Interviewer: What surface of the target, a bacterial DUF1330 domain-containing protein, does this 76-residue minibinder cover?

Target: MPKAYVMIHLEVTNEEEFASGFASKIPGLLAEFGGKALVPRNTEVSILENQVTGRQADVHTIFEFPDRDSALAWYNSDQYQAIRPNRTNNTANTYFAIVDGVDD

Starting binder: SEAEKIKGFSPDQLEFVREVTELTKENYRNYYGKDISPEELEATLMELLKNFPKNFRGHMKKKRAMEKSGLGPSSN

Structure prediction before any mutation:
Amino acid sequence: MPKAYVMIHLEVTNEEEFASGFASKIPGLLAEFGGKALVPRNTEVSILENQVTGRQADVHTIFEFPDRDSALAWYNSDQYQAIRPNRTNNTANTYFAIVDGVDD
Amino acid sequence: SEAEKIKGFSPDQLEFVREVTELTKENYRNYYGKDISPEELEATLMELLKNFPKNFRGHMKKKRAMEKSGLGPSSN
């Protein structure tokens, strides 16, 4: 089973609500589904090319899960869905995807 | 307290709690660049325990599926 990777790029429009209502809960919620945070929330970013018109994302995040089903279970969980509005209401220009890693 | 809530947990339940606890610490350090405080860790674990029956069932279902896969196709 290949590992799965969640890739998120977004702009934060209300830092306090995003941090307290969403980001603060992510480390523990990921862990419940075997997920690992691979990138610091405030990691330094070098934008080398950007053909996507519009704003530059503030947050660039990668989570690793044991498999795609675990990542989907996390996303579809009651626990994630309960905090999801604290992300969607306080961010903009979000790209949020799950991709499979190499087959093992 | 979390100690009182996990009293009487089975070995599989205690293993799951331990695994989530250690991974939470790792995730917090990776995500924020500092160790999670004892107070924040306790709050996180209390949230885990609020949803424990559902989360543990999902964990065990996956663990059992992996064990069957490890026995190979002919064991079916």

Designer: Mainly a target helix and the following loop, from A23 to R41, plus patches near D67 and D78. All structures and binding effects here are computed predictions, not measurements. Each variant is made from the baseline, the best design so far, and compared with it.

Interviewer: Is binding diminished in the L23S+N27L variant?

Designer: Yes, predicted binding falls sharply. Binder L23 rests against target A31, G34 and K36, while binder N27 hydrogen-bonds to the target backbone at P27, G35 and A37. Serine offers less packing surface, and leucine's side chain cannot form those bonds. Either could matter, but the variant cannot be placed reliably.

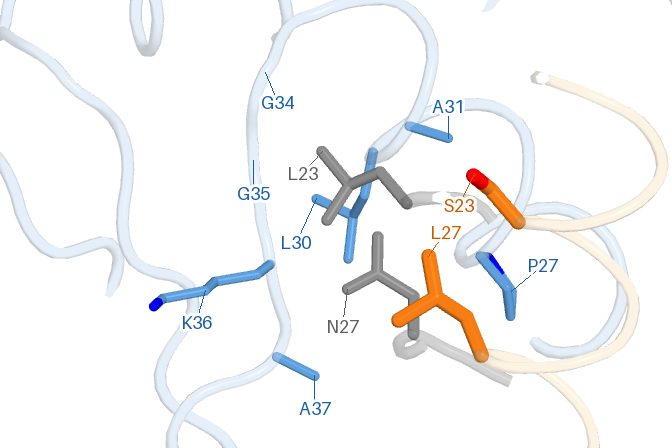
L23S+N27L near target P27, A31 and A37, with old side chains gray, new ones orange and target residues blue. Here and below, any dashes link polar atoms that lie close in one sampled model; the text goes by what most predictions agree on, which may be fewer bonds.

Interviewer: Does V20M strengthen binding?

Designer: No, predicted binding gets weaker. On the binder's second helix, methionine meets target A31 and E32 just as valine does, so the contacts don't explain the loss.

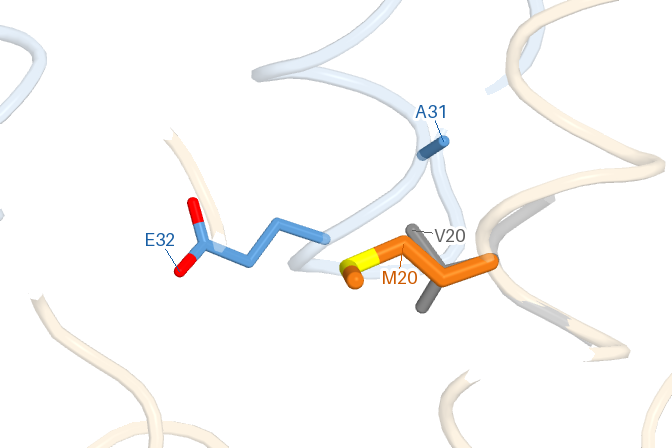
V20M beside target A31 and E32.

Interviewer: Does Y28L weaken or strengthen the grip?

Designer: It weakens the modelled grip. Both side chains touch target P27, though binder N27 stops packing against target A37. An aromatic face may suit the proline ring better.

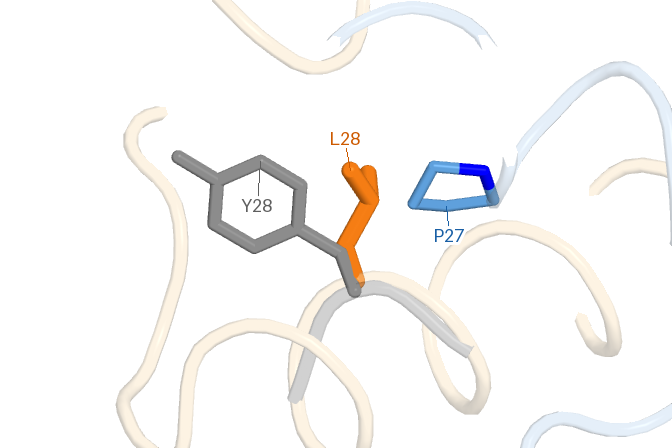
Y28L beside target P27.

Interviewer: Would Y28W+Y32F bind less well than the baseline?

Designer: No, it is predicted to bind better, and both edits carry forward. Tryptophan keeps the contact with target P27. Binder position 32 trades hydrogen bonds to the backbone of target A23 and S24 for packing against both and P27. This patch seems to welcome nonpolar rings, though neither edit is isolated.

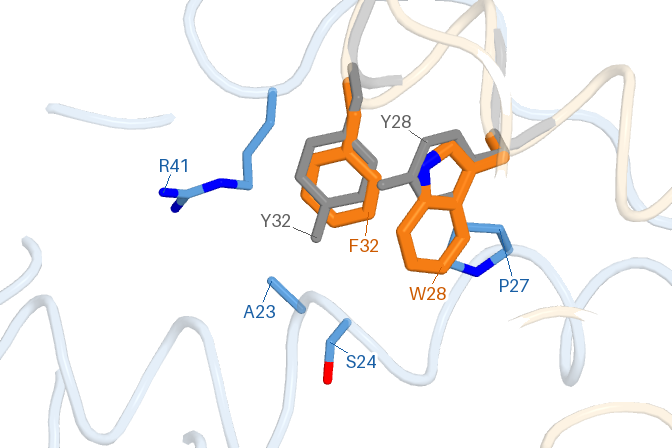
Y28W+Y32F near target A23, S24 and P27.

Interviewer: Is binding preserved in V20E+T44Y?

Designer: No, it is predicted to be greatly reduced. Glutamate only grazes target A31 and E32, where valine packs, and binder L23 loses contacts too. Tyrosine, on the third helix, keeps threonine's contact with target G28. Repulsion from target E32 is plausible, but tyrosine's bulk may contribute.

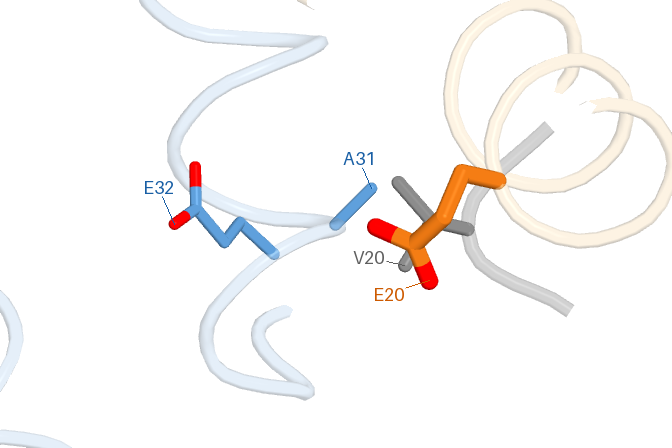
V20E beside target A31 and E32.

Interviewer: Is binding diminished with L23E+N76A?

Designer: Yes, in the prediction. Glutamate keeps leucine's contact with target A31 but loses G34 and K36. Binder position 76, at the chain's end, makes no lasting contact either way, so lost leucine packing is the likelier cause.

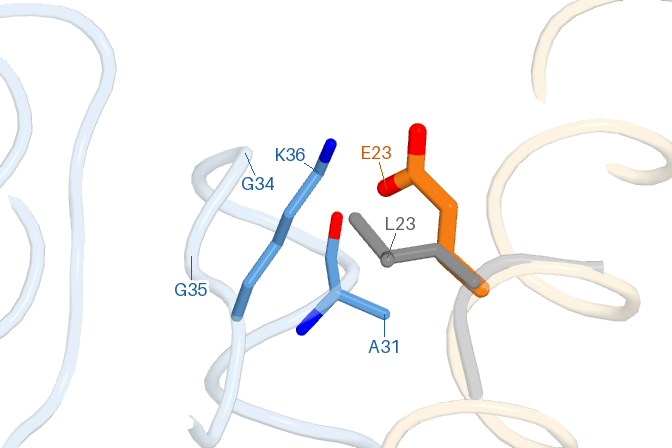
L23E near target A31, G34 and K36.

Interviewer: Does N51L strengthen binding?

Designer: No, computed binding weakens. This binder loop position lies against target Q79 before and after, while binder T44 loses target G28. Leucine may be a poorer neighbor for a polar amide.

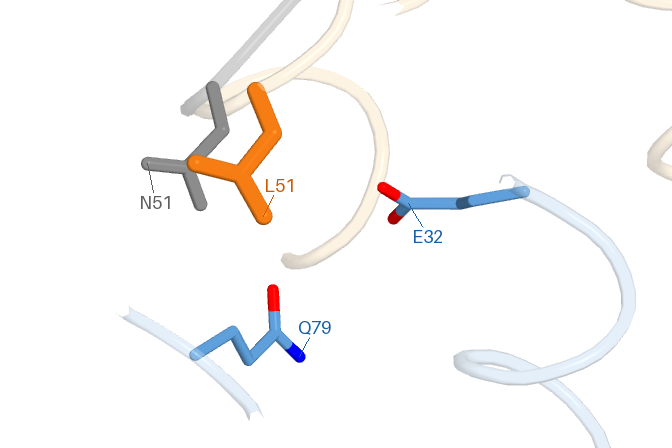
N51L near target E32 and Q79.

Interviewer: Does F16R+Y31E loosen or tighten the grip?

Designer: It loosens the predicted grip. Arginine gains a hydrogen bond to the backbone of target E32, a residue phenylalanine only brushes. But binder Y31 nestles among target A23, I26, P27, A37 and R41, with a backbone-to-backbone hydrogen bond to R41, and glutamate gives up nearly all of this. That probably outweighs the gain.

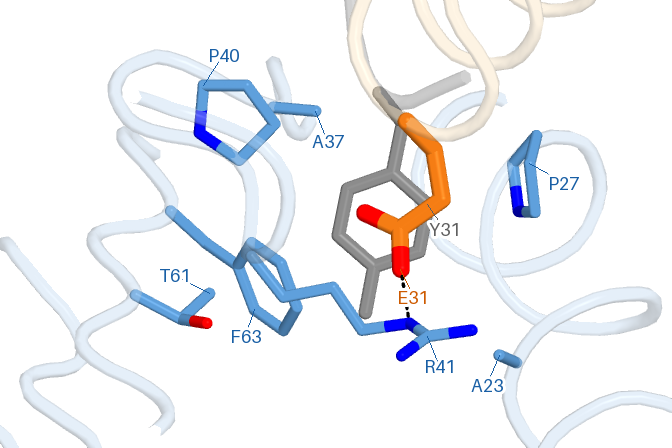
Y31E near target A23, P27, A37 and R41.

Interviewer: Would T24I+Y31F bind less well than the baseline?

Designer: Yes, it is expected to. Phenylalanine keeps tyrosine's contacts, while isoleucine meets target A31 instead of G28, and binder V20, F32 and T44 each lose some packing. The larger residue at 24 may disturb the fit, but the missing tyrosine hydroxyl could also matter.

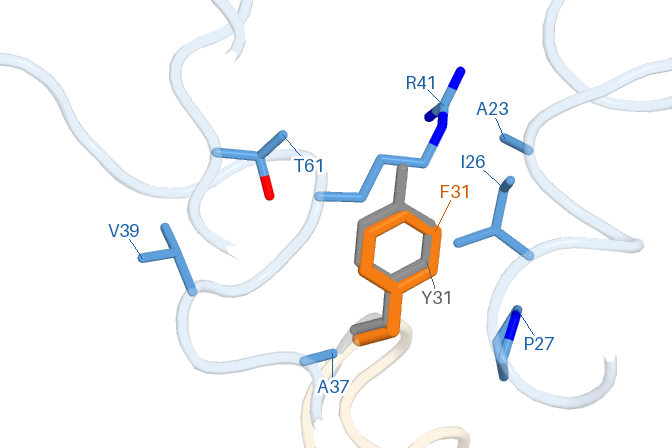
Y31F near target I26, P27, A37 and R41.

Interviewer: Is binding preserved in W28Q+L48K?

Designer: No, predicted binding is reduced. Lysine, on the third helix, adds a salt bridge to target E32, which leucine simply lies against. Glutamine, however, scarcely reaches target P27, again suggesting that the proline favors a ring.

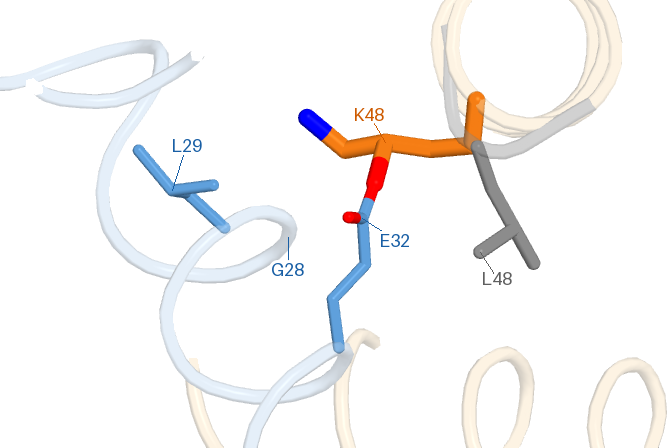
L48K near target G28 and E32.

Interviewer: Is binding diminished with N30D+N51D?

Designer: Yes, severely, as modelled. Binder N30 hydrogen-bonds to the backbone of target A37, and aspartate loses that bond, perhaps because its side chain cannot donate one. Binder position 51 also lets go of target Q79. Added negative charge near target E32 and D78 may compound the damage.

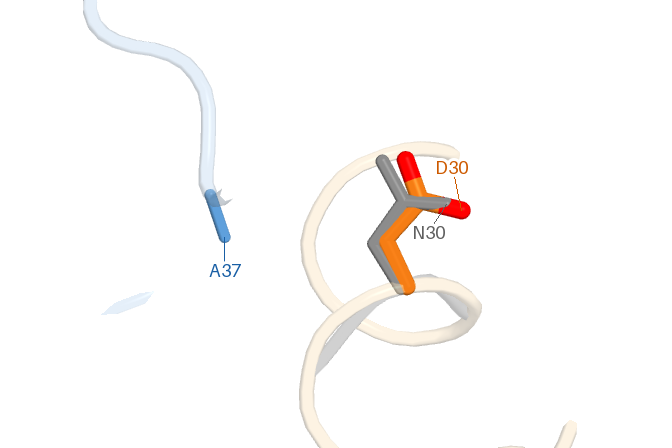
N30D beside target A37.

Interviewer: Does N76K strengthen binding?

Designer: No, predicted binding stays about the same, and the baseline stands. Neither residue at the binder's tip settles against the target.

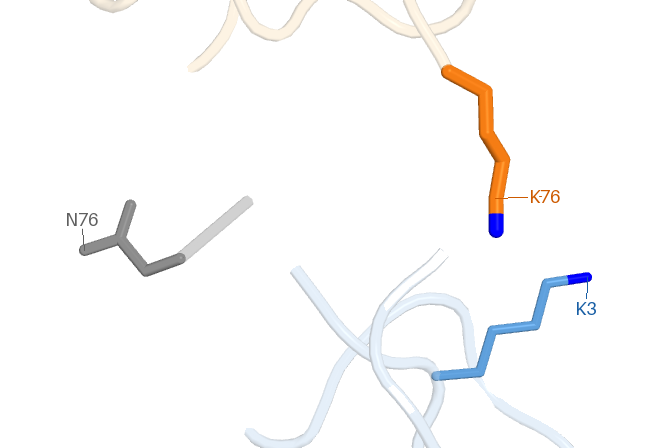
N76K with target K3, the old binder overlaid on the new pose.

Interviewer: Does L23K+L48N weaken or strengthen the grip?

Designer: It weakens the computed grip. Lysine keeps target A31 and G34 but loses K36, while asparagine adds a hydrogen bond to target E32. That bond apparently cannot make up for replacing both nonpolar leucines.

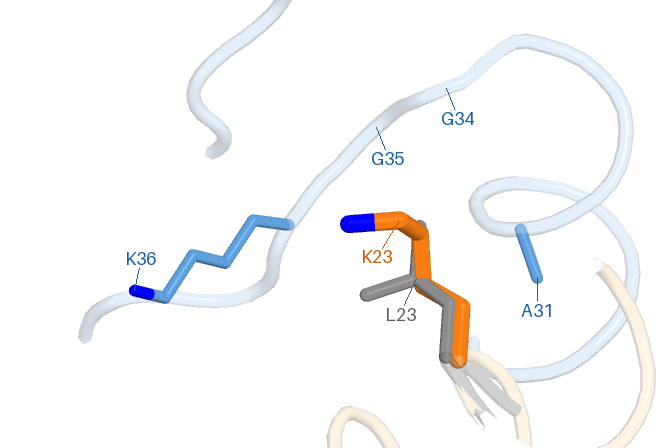
L23K near target A31, G34 and K36.

Interviewer: Would Y31D+T44N bind less well than the baseline?

Designer: Yes, according to the prediction. Asparagine adds a hydrogen bond to the backbone of target G28, but aspartate only skims the target loop around R41, surrendering tyrosine's broad packing and backbone bond. As with glutamate, an acid seems a poor substitute for the ring.

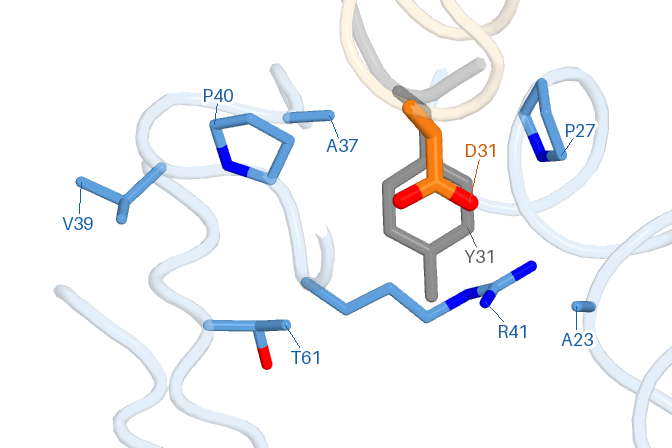
Y31D near target P27, A37, P40 and R41.

Interviewer: Is binding preserved in N55R?

Designer: It is predicted to be greatly improved, and the edit joins the baseline. On the binder's fourth helix, asparagine hydrogen-bonds to target E32. Arginine forms a salt bridge there and lies against target E32 and Q79. Its charge and reach probably outweigh the packing lost at binder V20, T44 and N51.

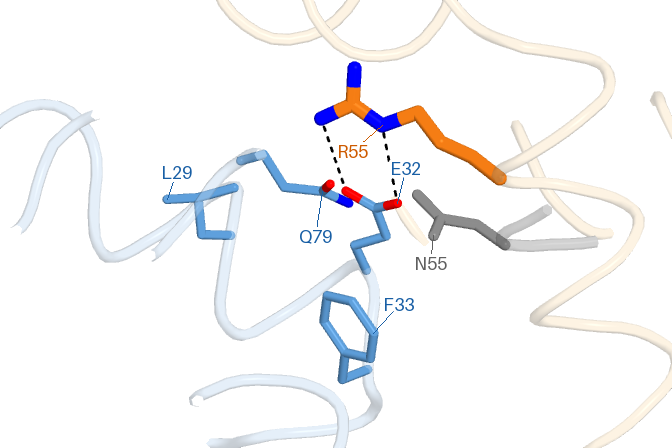
N55R near target E32 and Q79.

Interviewer: Does E2V+K62R strengthen binding?

Designer: Yes, predicted binding strengthens, and both edits are kept. Binder position 62 exchanges a salt bridge with target D67 and contact with S70 for a hydrogen bond to the target's E32 backbone and packing against F33. Binder S69 also gains target M1. Position 2, on the binder's first helix, has no lasting contact, so arginine is the likelier contributor, though it isn't tested alone.

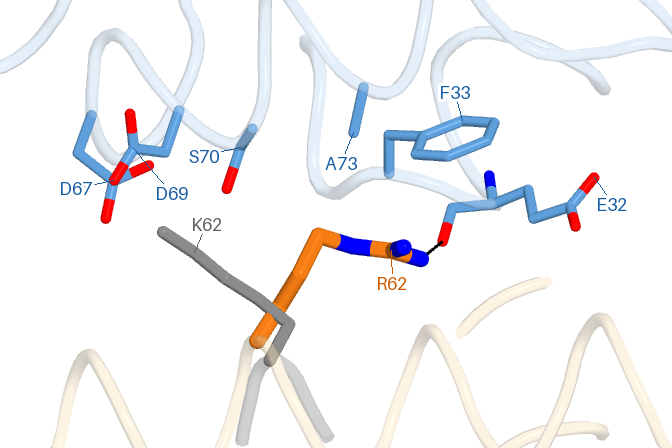
K62R near target E32, F33, D67 and S70.

Interviewer: Does F16A+K54R loosen or tighten the grip?

Designer: It greatly loosens the modelled grip. In this baseline, binder F16 rests on target E32, and binder K54 forms a salt bridge with target D78. Alanine loses the packing, and arginine loses the bridge despite keeping the charge. Their shares cannot be separated.

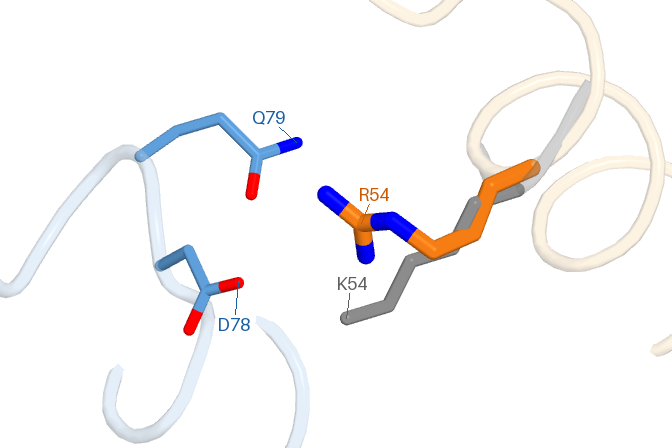
K54R near target D78 and Q79.

Interviewer: Would L23W+M66H bind less well than the baseline?

Designer: No, it is expected to bind about as well, so the baseline stays. Tryptophan keeps target A31 and K36 but loses G34. Histidine, on the fourth helix, keeps target P66 and hydrogen-bonds to D67, where methionine packs. Both may be tolerated, or their effects may cancel.

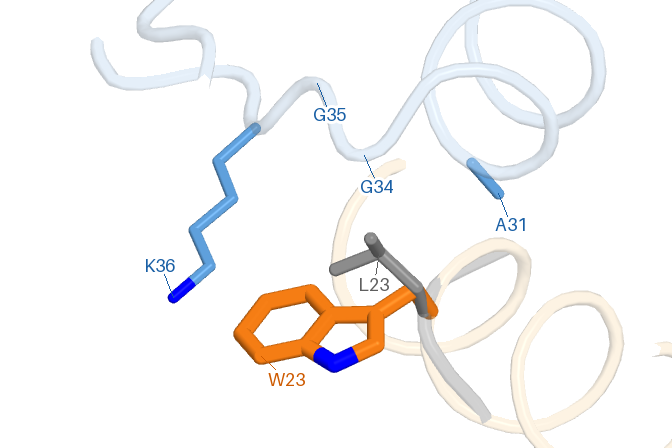
L23W near target A31, G34 and K36.

Interviewer: Which design comes out best?

Designer: The one carrying E2V+Y28W+Y32F+N55R+K62R, predicted to bind far better than the start, with a confidently modelled interface: SVAEKIKGFSPDQLEFVREVTELTKENWRNYFGKDISPEELEATLMELLKNFPKRFRGHMKRKRAMEKSGLGPSSN

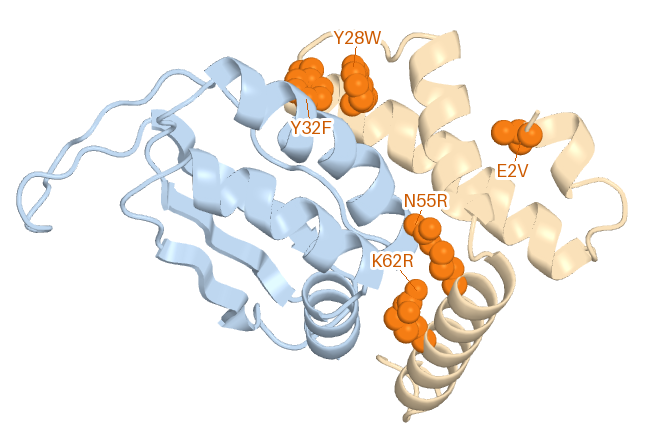
The final complex, with the target pale blue, the binder pale orange and side chains that differ from the start as orange spheres.

Interviewer: What does this target want from a binder?

Designer: The predictions favor aromatic rings at binder positions 28, 31 and 32 around target P27, valine at 20 and a sizable nonpolar residue at 23 against target A31, and asparagines at 27 and 30 bonding to the target backbone. On the fourth helix, they favor arginines at 55 and 62 reaching target E32, and lysine at 54 pairing with target D78.

They disfavor acids at binder positions 20, 23, 30 and 31, leucine or aspartate at 51, removing the ring at 16, and giving up established packing for a new polar bond elsewhere. Many of these preferences rest on paired edits. The clearest single predicted gain is arginine at binder position 55, facing target E32.